The target is a DUF982 domain-containing protein from Mesorhizobium, a member of a family whose function is unknown. The binder is an antibody Fv, with a heavy chain (HC) and a light chain (LC), each numbered sequentially from its first residue. All structures here are computed models, and every gain, loss or neutral effect described is likewise a computational estimate, not a measurement.

Target sequence: MPAFIPITIYLNHRSMLVTSIPDAETALQQPWPFMDKPSRLEAIRMVEECLAGHCSHQAAFAAFEAAASEQGLLKQKPPSVGLRKFDGVAEDLL

Starting design: VH: EVQLVESGGGLVQPGGSLRLSCATSGFTFSDGYMSWVRQAPGKGLVWIGEVEADGGKINYTPSLKDQFTISRDNAKNTLYLQMNSLRAEDTAVYYCTRQNTYFSSGYIITDEYWGQGTLVTVSS VL: DIQMTQSPSSLSASVGDRVTITCRASQDVFKNLNWYQQKPGKAPKLLIYYADKLQSGVPSRFSGSGSGTDFTFTISSLQPEDIATYYCQQDMGSPVTFGQGTKLEIK

A model of the two together, with the target as the first chain:
Amino acid sequence: MPAFIPITIYLNHRSMLVTSIPDAETALQQPWPFMDKPSRLEAIRMVEECLAGHCSHQAAFAAFEAAASEQGLLKQKPPSVGLRKFDGVAEDLL
Amino acid sequence: EVQLVESGGGLVQPGGSLRLSCATSGFTFSDGYMSWVRQAPGKGLVWIGEVEADGGKINYTPSLKDQFTISRDNAKNTLYLQMNSLRAEDTAVYYCTRQNTYFSSGYIITDEYWGQGTLVTVSS
Amino acid sequence: DIQMTQSPSSLSASVGDRVTITCRASQDVFKNLNWYQQKPGKAPKLLIYYADKLQSGVPSRFSGSGSGTDFTFTISSLQPEDIATYYCQQDMGSPVTFGQGTKLEIK
């Protein structure tokens, strides 16, 4: 069983699916909107500790998700059939 | 097969407007960013801007922001560039681009696609 | 804006030569640096992404290295089909910016 639910982040011209702690580490190595926010620095620390075997994958991923959420990198998934009536579709249709 | 096909280029007088289109196929258009890049004849590449997958956030090169408007229609798998108040220095080939990026075992993997471009000529 | 400065602006070399092009960013871009090849009349083609990753279908004679502000692109043994203009590009910041290009010719 996965220790956490994978998430998609939207960061600097990319949308990326994070499915593991190594993915989270790579994502944290990218430039973020606010490089010095405490939640991001904590996520870096927790991911490093997890990779060193000193904390759980769930704790590290929770810290990562909190940092990504605080900086607006998480987006709601689109509907399975492509478009949401109330979110983006009306803006694109004229 | 992935295709990006720009259209709407041509000759326009200074001060005029044009709307460029980029019709796409062979990938899930609604899953990623779309971008415009231009190249004046004999010159380098200039990024114009990009639009998020859901059409929410649009980023521009700051000097072009007031002149150009990027939009997308996810129902038609089409990216648009509205160009206003055109000047001679806006003469260029205009490309649409798509980057798909994902992780594989902590490594970033990128697939990138470009259209063939459409020429815009601004001349009296 | 992050400025990208390529060197040299143009280059002439013989088939079989090792070719090196450099790119300097005005601020730290980490490894968010890509290399493109553009042949006359064609759209740019991505060769190298994330500073040193070879794009699928690109010959192994092409390589990249560097991080931070200083980056190098290398063709280990120049081939006739490598006549093109080469661009570096950073995609760390907004706006995305390109180097001015390096025009490569065969002697």

The site combines several surfaces. Strand residues Y10 and R14 to V18 lie beside a helical stretch that includes P22, D23, T26, A27 and Q29. Loops add N12 and H13, then Q30, P31 and M35, and finally K75 to P78, where two lysines bring positive charge. In the starting model, HC Y33 packs on Y10 and R14, HC E50 hydrogen-bonds to H13, and HC E52 forms a salt bridge with K75. HC F103 reaches M16, L17, V18 and the helix. On the light chain, D91 pairs with R14, Y50 hydrogen-bonds to Q30, and M92 packs on P31. Each mutant below is compared with the working design, meaning the best design so far.

What is the net effect on binding when the working design is altered to give the HC Q99E/LC F30Y/LC G93Y mutant? In CDR-H3, Q99 makes only light contact with the target's H13 and R14. In CDR-L1, F30 has no lasting contact, while G93 in CDR-L3 gives a backbone hydrogen bond to H13.

A large net loss in binding is predicted, so the working design is unchanged. The mutant has no reliably modelled pose, and its new contacts cannot be read. One possible reason is that a bulky tyrosine at 93 crowds the place where glycine's backbone meets H13, but the three substitutions are not separated.

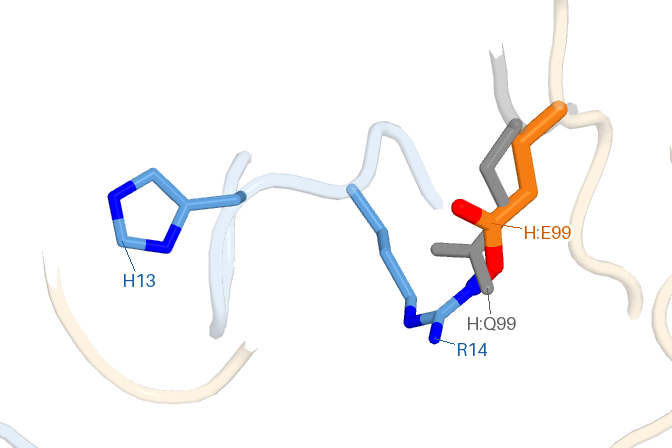
HC Q99E, with the old side chain in gray, the new one in orange and target residues H13 and R14 in blue. These views use one predicted model apiece and draw its polar contacts as dashes; a bond that most other predictions lack is treated as absent in the text.

Tell me plainly whether LC Y50H helps or harms the binder's binding. Y50 sits in CDR-L2 and hydrogen-bonds to the target's Q30.

It harms, by prediction, and the starting design stays in place. The model does not settle on a dependable position for H50. Histidine is smaller than tyrosine and lacks its hydroxyl group, so the link to Q30 is probably not replaced.

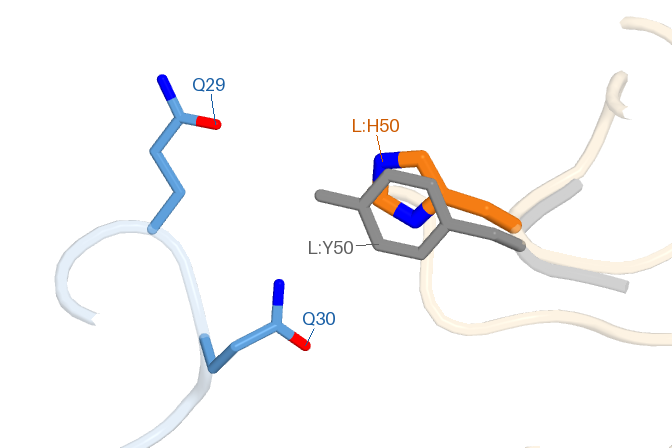
LC Y50H laid onto the earlier design's pose, with target residues Q29 and Q30.

Is the HC E50H mutant a stronger binder than the working design? E50, in CDR-H2, both hydrogen-bonds to and packs against the target's H13.

No, it is predicted to be much weaker, and E50 is kept. No trustworthy contacts can be assigned to H50. The substitution removes a negative charge facing H13 and puts a second histidine there, which is likely a poorer partner.

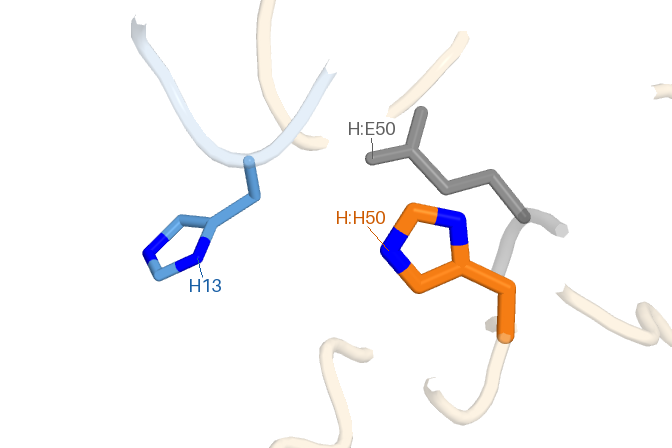
HC E50H, with target residue H13.

What is the net effect on binding when the working design is altered to give the HC G55L mutant? G55 is in CDR-H2 and has no steady contact with the target.

No net effect is predicted, and the working design is not replaced. L55 now packs on Q76, and the pose shifts. HC D31 gains a salt bridge with K75, while HC D54 packs on Y10 and its side chain hydrogen-bonds to the backbone of Q76. In exchange, HC T101 loses M16, and HC F103 loses L17 and V18. The new polar contacts may simply offset the lost nonpolar ones.

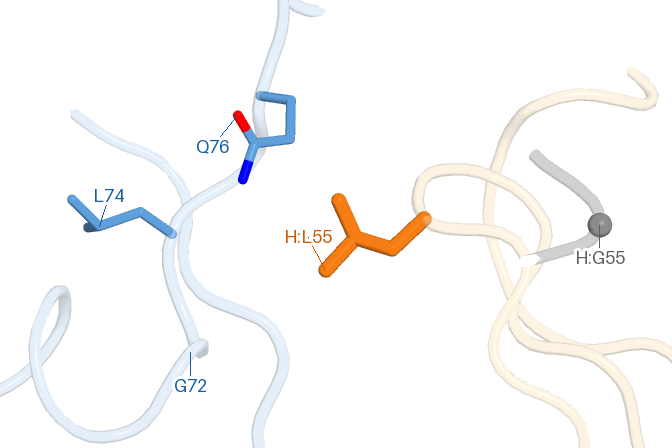
HC G55L with the old binder laid onto the new pose, showing target residues G72, L74 and Q76.

Tell me plainly whether HC T101S helps or harms the binder's binding. T101 belongs to CDR-H3 and packs on the target's R14 and M16.

It helps, and by a large predicted margin, so S101 is carried forward. Yet S101 packs on the same two residues as T101 did. Elsewhere, LC N32 gains contact with P31 and HC I108 loses T26. Serine is one methyl group smaller, which may ease the fit, but the contacts do not explain so large a gain.

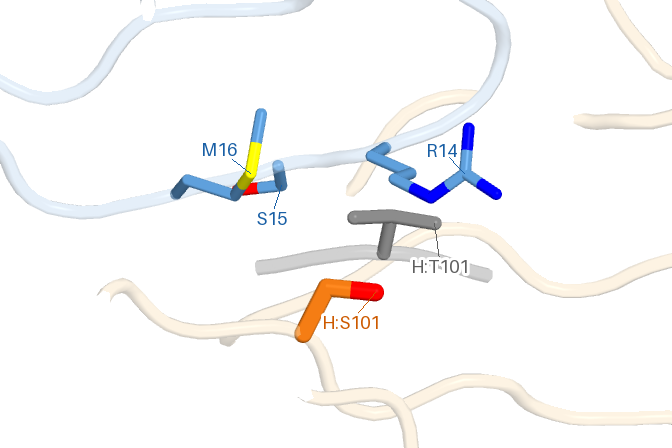
HC T101S, with target residues R14, S15 and M16.

Is the HC N100H/HC Y107S/LC N32M mutant a stronger binder than the working design? N100 and Y107 are both in CDR-H3; the first has no steady target contact and the second only brushes T26. N32, in CDR-L1, packs on P31.

Yes, stronger, according to the prediction, and all three substitutions enter the working design. H100 still has no steady contact, and S107 touches T26 as lightly as before. M32, however, packs on N12, Q30 and P31. A longer, nonpolar side chain plausibly covers this loop surface better, though this mutant alone cannot assign the credit.

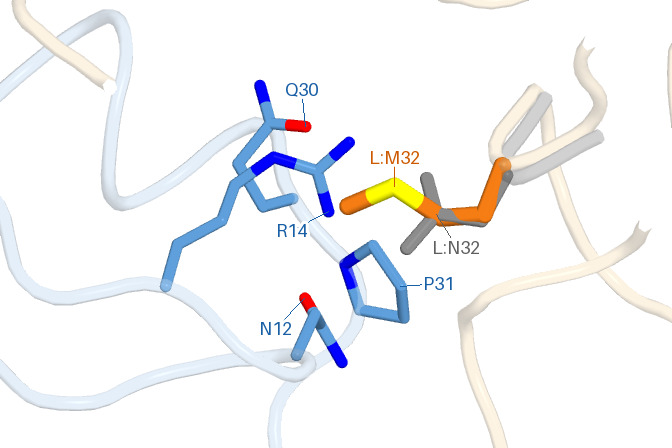
LC N32M, with target residues N12, R14, Q30 and P31.

What is the net effect on binding when the working design is altered to give the HC Y33H/HC G106P/HC T110N mutant? Y33, in CDR-H1, packs on Y10, H13, R14 and S15. In CDR-H3, G106 lies lightly against T26, and T110 lightly against R14.

The computed answer is a large net loss in binding, and none of the three is kept. The mutant's contacts cannot be placed with confidence. Histidine offers less aromatic surface than tyrosine, which may weaken a well-used position, but the other two substitutions could be as much to blame.

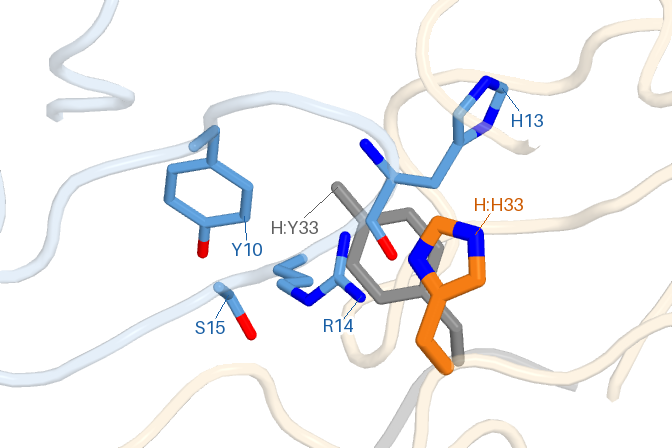
HC Y33H laid onto the earlier design's pose, with target residues Y10, H13, R14 and S15.

Tell me plainly whether HC G55T/HC K57D/LC M92S helps or harms the binder's binding. In CDR-H2, G55 has no steady contact and K57 lies only lightly against the target's K75. In CDR-L3, M92 packs on P31.

It helps, the model predicts, and the working design takes on all three. T55 packs on Y10, and D57 both packs on K75 and forms a salt bridge with it. S92 keeps only light contact with N12 and P31. HC G106 gains a backbone hydrogen bond to D23 and LC D91 packs on H13, while HC E52 loses its salt bridge with K75 and HC F103 loses L17 and A27. Replacing a lysine that faces a lysine with an aspartate is a likely contributor, since opposite charges attract, but the three effects remain joined.

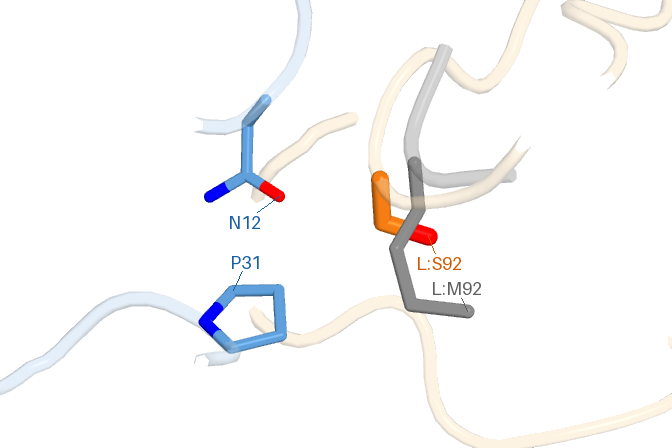
LC M92S, with target residues N12 and P31.

Is the HC G32Q/HC S101Q/HC G106R mutant a stronger binder than the working design? G32, in CDR-H1, grazes S15. S101 packs on R14 and M16, and G106 makes backbone hydrogen bonds to D23 and T26.

No, it is predicted to be far weaker, and the working design stands. Its pose is too uncertain to yield contacts. All three substitutions put a long side chain where a small residue sat, so crowding is a reasonable suspicion, with no way to say which one matters most.

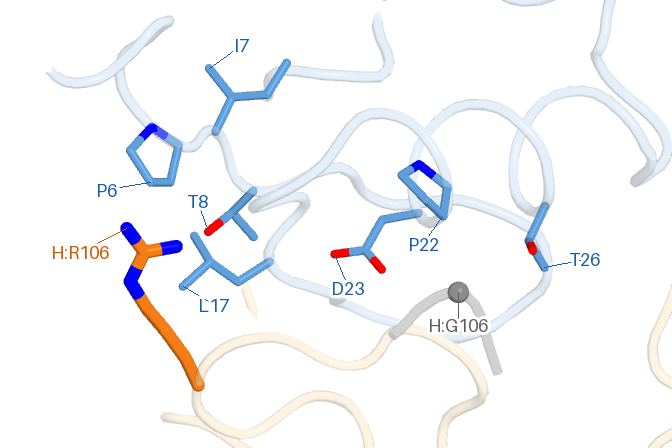
HC G106R laid onto the earlier design's pose, with target residues P6, I7, T8, L17, P22, D23 and T26.

What is the net effect on binding when the working design is altered to give the HC T55G/HC S101T/LC M32N mutant? Each substitution restores the starting residue. T55 packs on Y10, S101 on R14 and M16, and M32 on N12, Q30 and P31.

A large net loss in binding is expected from the model, so the restored residues are not adopted. G55 has no steady contact, T101 still packs on R14 and M16, and N32 now touches its surroundings only lightly. HC F103 regains A27 and LC Y50 both packs on and hydrogen-bonds to Q30, but HC D57 no longer packs on K75. Lost side-chain surface at 55 and 32 may contribute; the shares are not resolved here.

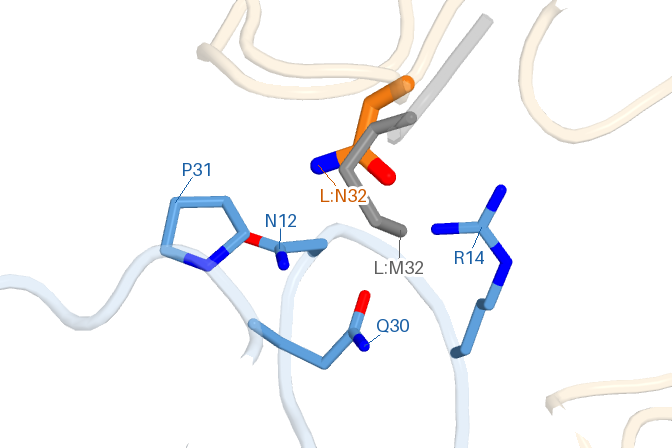
LC M32N, with target residues N12, R14, Q30 and P31.

Tell me plainly whether HC D54Q/HC I108S/LC G93R helps or harms the binder's binding. D54, in CDR-H2, packs on K77 and forms a salt bridge with it. I108, in CDR-H3, packs on M16 and T26, and G93 gives its backbone hydrogen bond to H13.

It harms, with a large predicted loss, and the working design is retained. The new side chains have no dependable placement. Glutamine is neutral and cannot form a salt bridge with K77, which may be part of the cost, alongside the changes at 108 and 93.

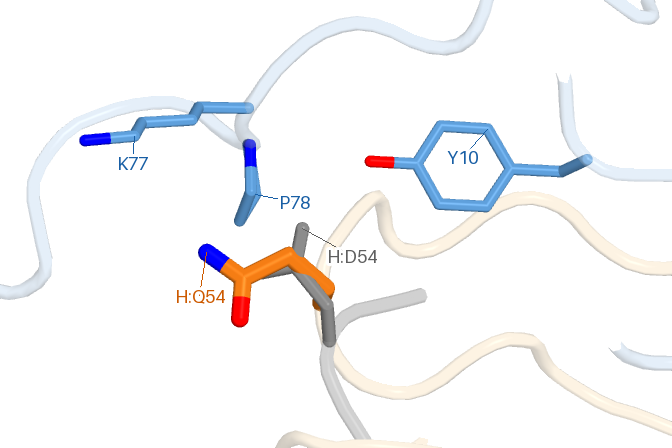
HC D54Q, with target residues Y10, K77 and P78.

Is the LC M32N mutant a stronger binder than the working design? This time the substitution stands alone. M32 packs on N12, Q30 and P31.

No, weaker, the prediction says, and M32 remains. N32 packs only on P31. HC F103 gains L17 and A27, and HC I108 gains Q30, but HC G106 loses its backbone hydrogen bond to D23 and LC D91 loses its packing on H13. Asparagine is shorter and polar, so it probably covers this loop less well. This single change supports methionine's value at 32.

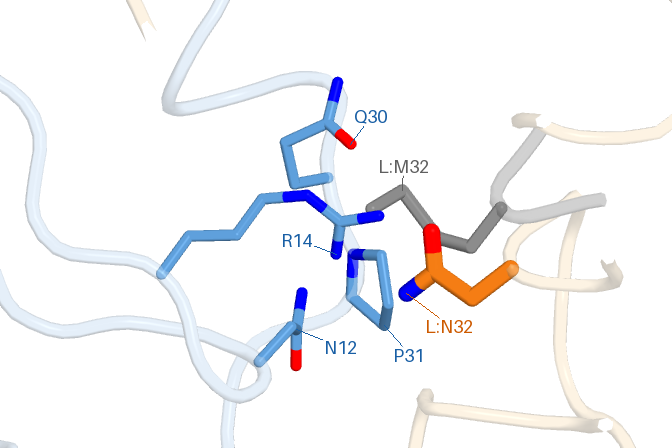
LC M32N as a single substitution, with target residues N12, R14, Q30 and P31.

What is the net effect on binding when the working design is altered to give the HC F103P mutant? F103, in CDR-H3, packs on M16, V18, D23 and T26, bridging strand and helix.

A large net loss in binding is predicted, and F103 stays. P103 has no steady target contact. HC Y33 gains Y10 but loses S15, HC S105 gains a backbone hydrogen bond to D23, and HC S101 loses both R14 and M16. Proline is smaller and not aromatic, so it likely cannot replace phenylalanine's broad nonpolar surface.

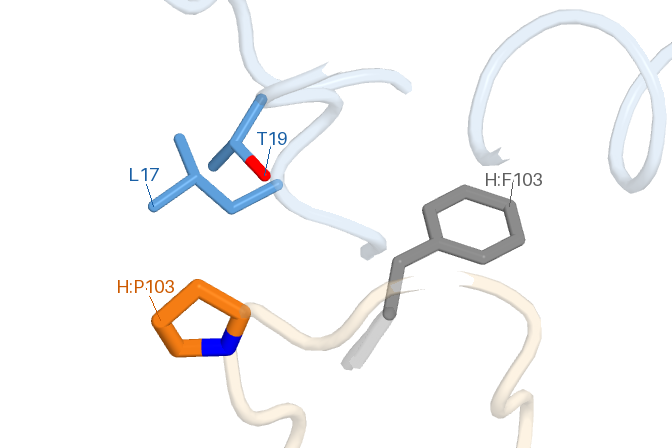
HC F103P with the old binder laid onto the new pose, showing target residues L17 and T19.

Tell me plainly whether HC G106F helps or harms the binder's binding. G106 makes backbone hydrogen bonds to D23 and T26.

It harms, and the predicted loss is large, so glycine is kept. F106 packs on P22, but both backbone hydrogen bonds disappear. HC F103 gains L17 and A27, and HC I108 gains Q30, while HC Y33 loses S15, LC M32 loses Q30 and LC D91 loses H13. The large ring probably prevents the close backbone approach that glycine allows.

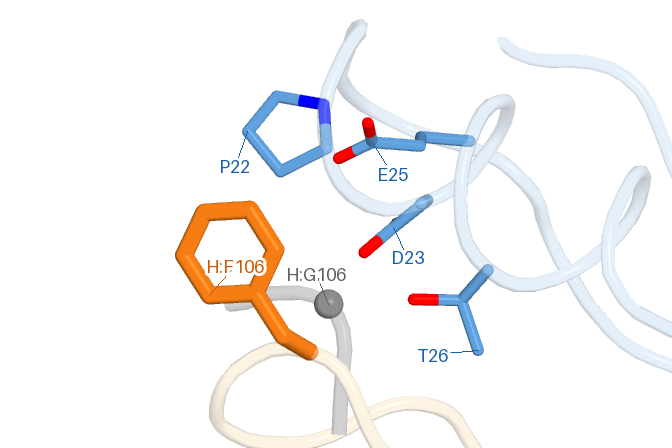
HC G106F, with target residues P22, D23, E25 and T26.

Is the HC Y33H/HC F103S/LC F30S mutant a stronger binder than the working design? Y33 now packs on H13, R14 and S15, F103 on M16, V18, D23 and T26, and F30 on P31 and M35.

No, much weaker by prediction, and the working design is unchanged. No contacts can be read with confidence. Three aromatic side chains give way to smaller, more polar ones, so lost packing is the likely theme, though not its division among them.

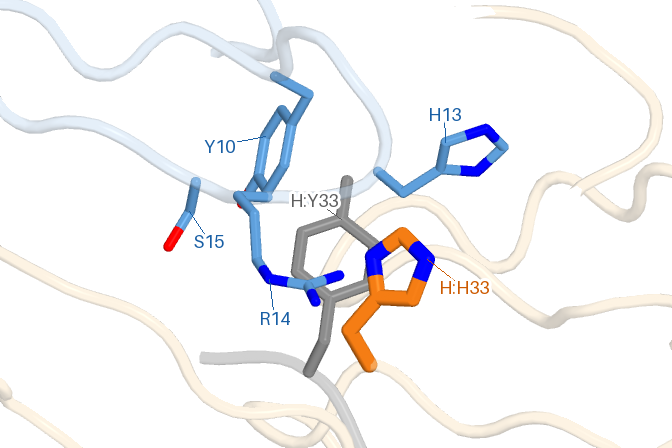
HC Y33H, with target residues Y10, H13, R14 and S15.

What is the net effect on binding when the working design is altered to give the HC Y33W/HC F103E/LC G93L mutant? Y33 and F103 hold the contacts just described, and G93 hydrogen-bonds to H13 through its backbone.

Once more the model predicts a large net loss in binding, and nothing is carried forward. The mutant's pose is not dependable. Glutamate places a charge where F103 packs partly on nonpolar M16 and V18, a plausible cause, but the tryptophan and leucine cannot be judged separately.

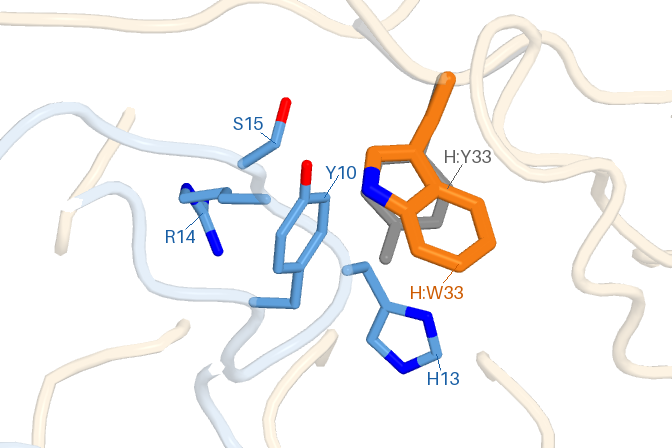
HC Y33W laid onto the earlier design's pose, with target residues Y10, H13, R14 and S15.

The overall best is therefore the working design reached with HC G55T/HC K57D/LC M92S, which also carries HC T101S, HC N100H, HC Y107S and LC N32M. It is predicted to bind far better than the starting design, and its modelled interface is confident.

Final design: VH: EVQLVESGGGLVQPGGSLRLSCATSGFTFSDGYMSWVRQAPGKGLVWIGEVEADTGDINYTPSLKDQFTISRDNAKNTLYLQMNSLRAEDTAVYYCTRQHSYFSSGSIITDEYWGQGTLVTVSS VL: DIQMTQSPSSLSASVGDRVTITCRASQDVFKMLNWYQQKPGKAPKLLIYYADKLQSGVPSRFSGSGSGTDFTFTISSLQPEDIATYYCQQDSGSPVTFGQGTKLEIK

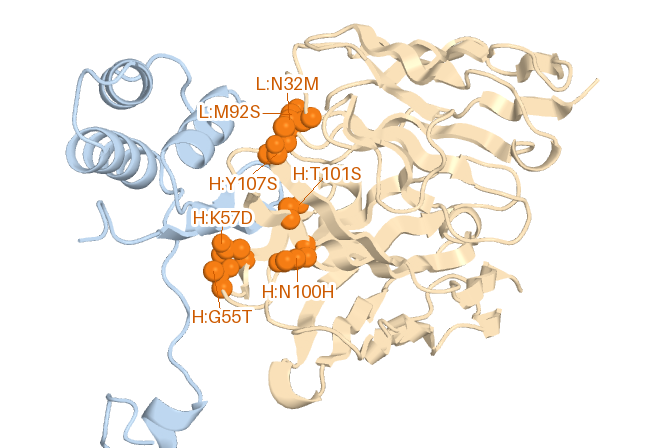
The whole final complex, with the target in pale blue, the binder in pale orange and the side chains that differ from the start as orange spheres.

What, then, does this target want from a binder? The predictions favor a large aromatic side chain at HC 103, where phenylalanine spans M16, V18, D23 and T26; proline alone is costly there, and serine and glutamate appear only in losing combinations. They favor glycine at HC 106, whose backbone meets D23 and T26. Phenylalanine alone does badly at that position, and proline and arginine fare no better in company.

Around H13, they favor the acid E50 over histidine. Glycine at LC 93 also looks worth keeping, although its larger replacements were never tried alone. At HC 101, small serine is preferred to threonine for reasons the contacts leave open. At LC 32, long, nonpolar methionine is preferred to asparagine over N12, Q30 and P31.

Near K75 and K77, acids such as D57 and D54 make chemical sense, but their individual worth is untested. The same caution applies to T55, to S92 and to Y33, whose histidine and tryptophan replacements always came with other changes. What the predictions advise against most clearly is bulk at HC 106, loss of the aromatic at HC 103 and loss of the acid at HC 50.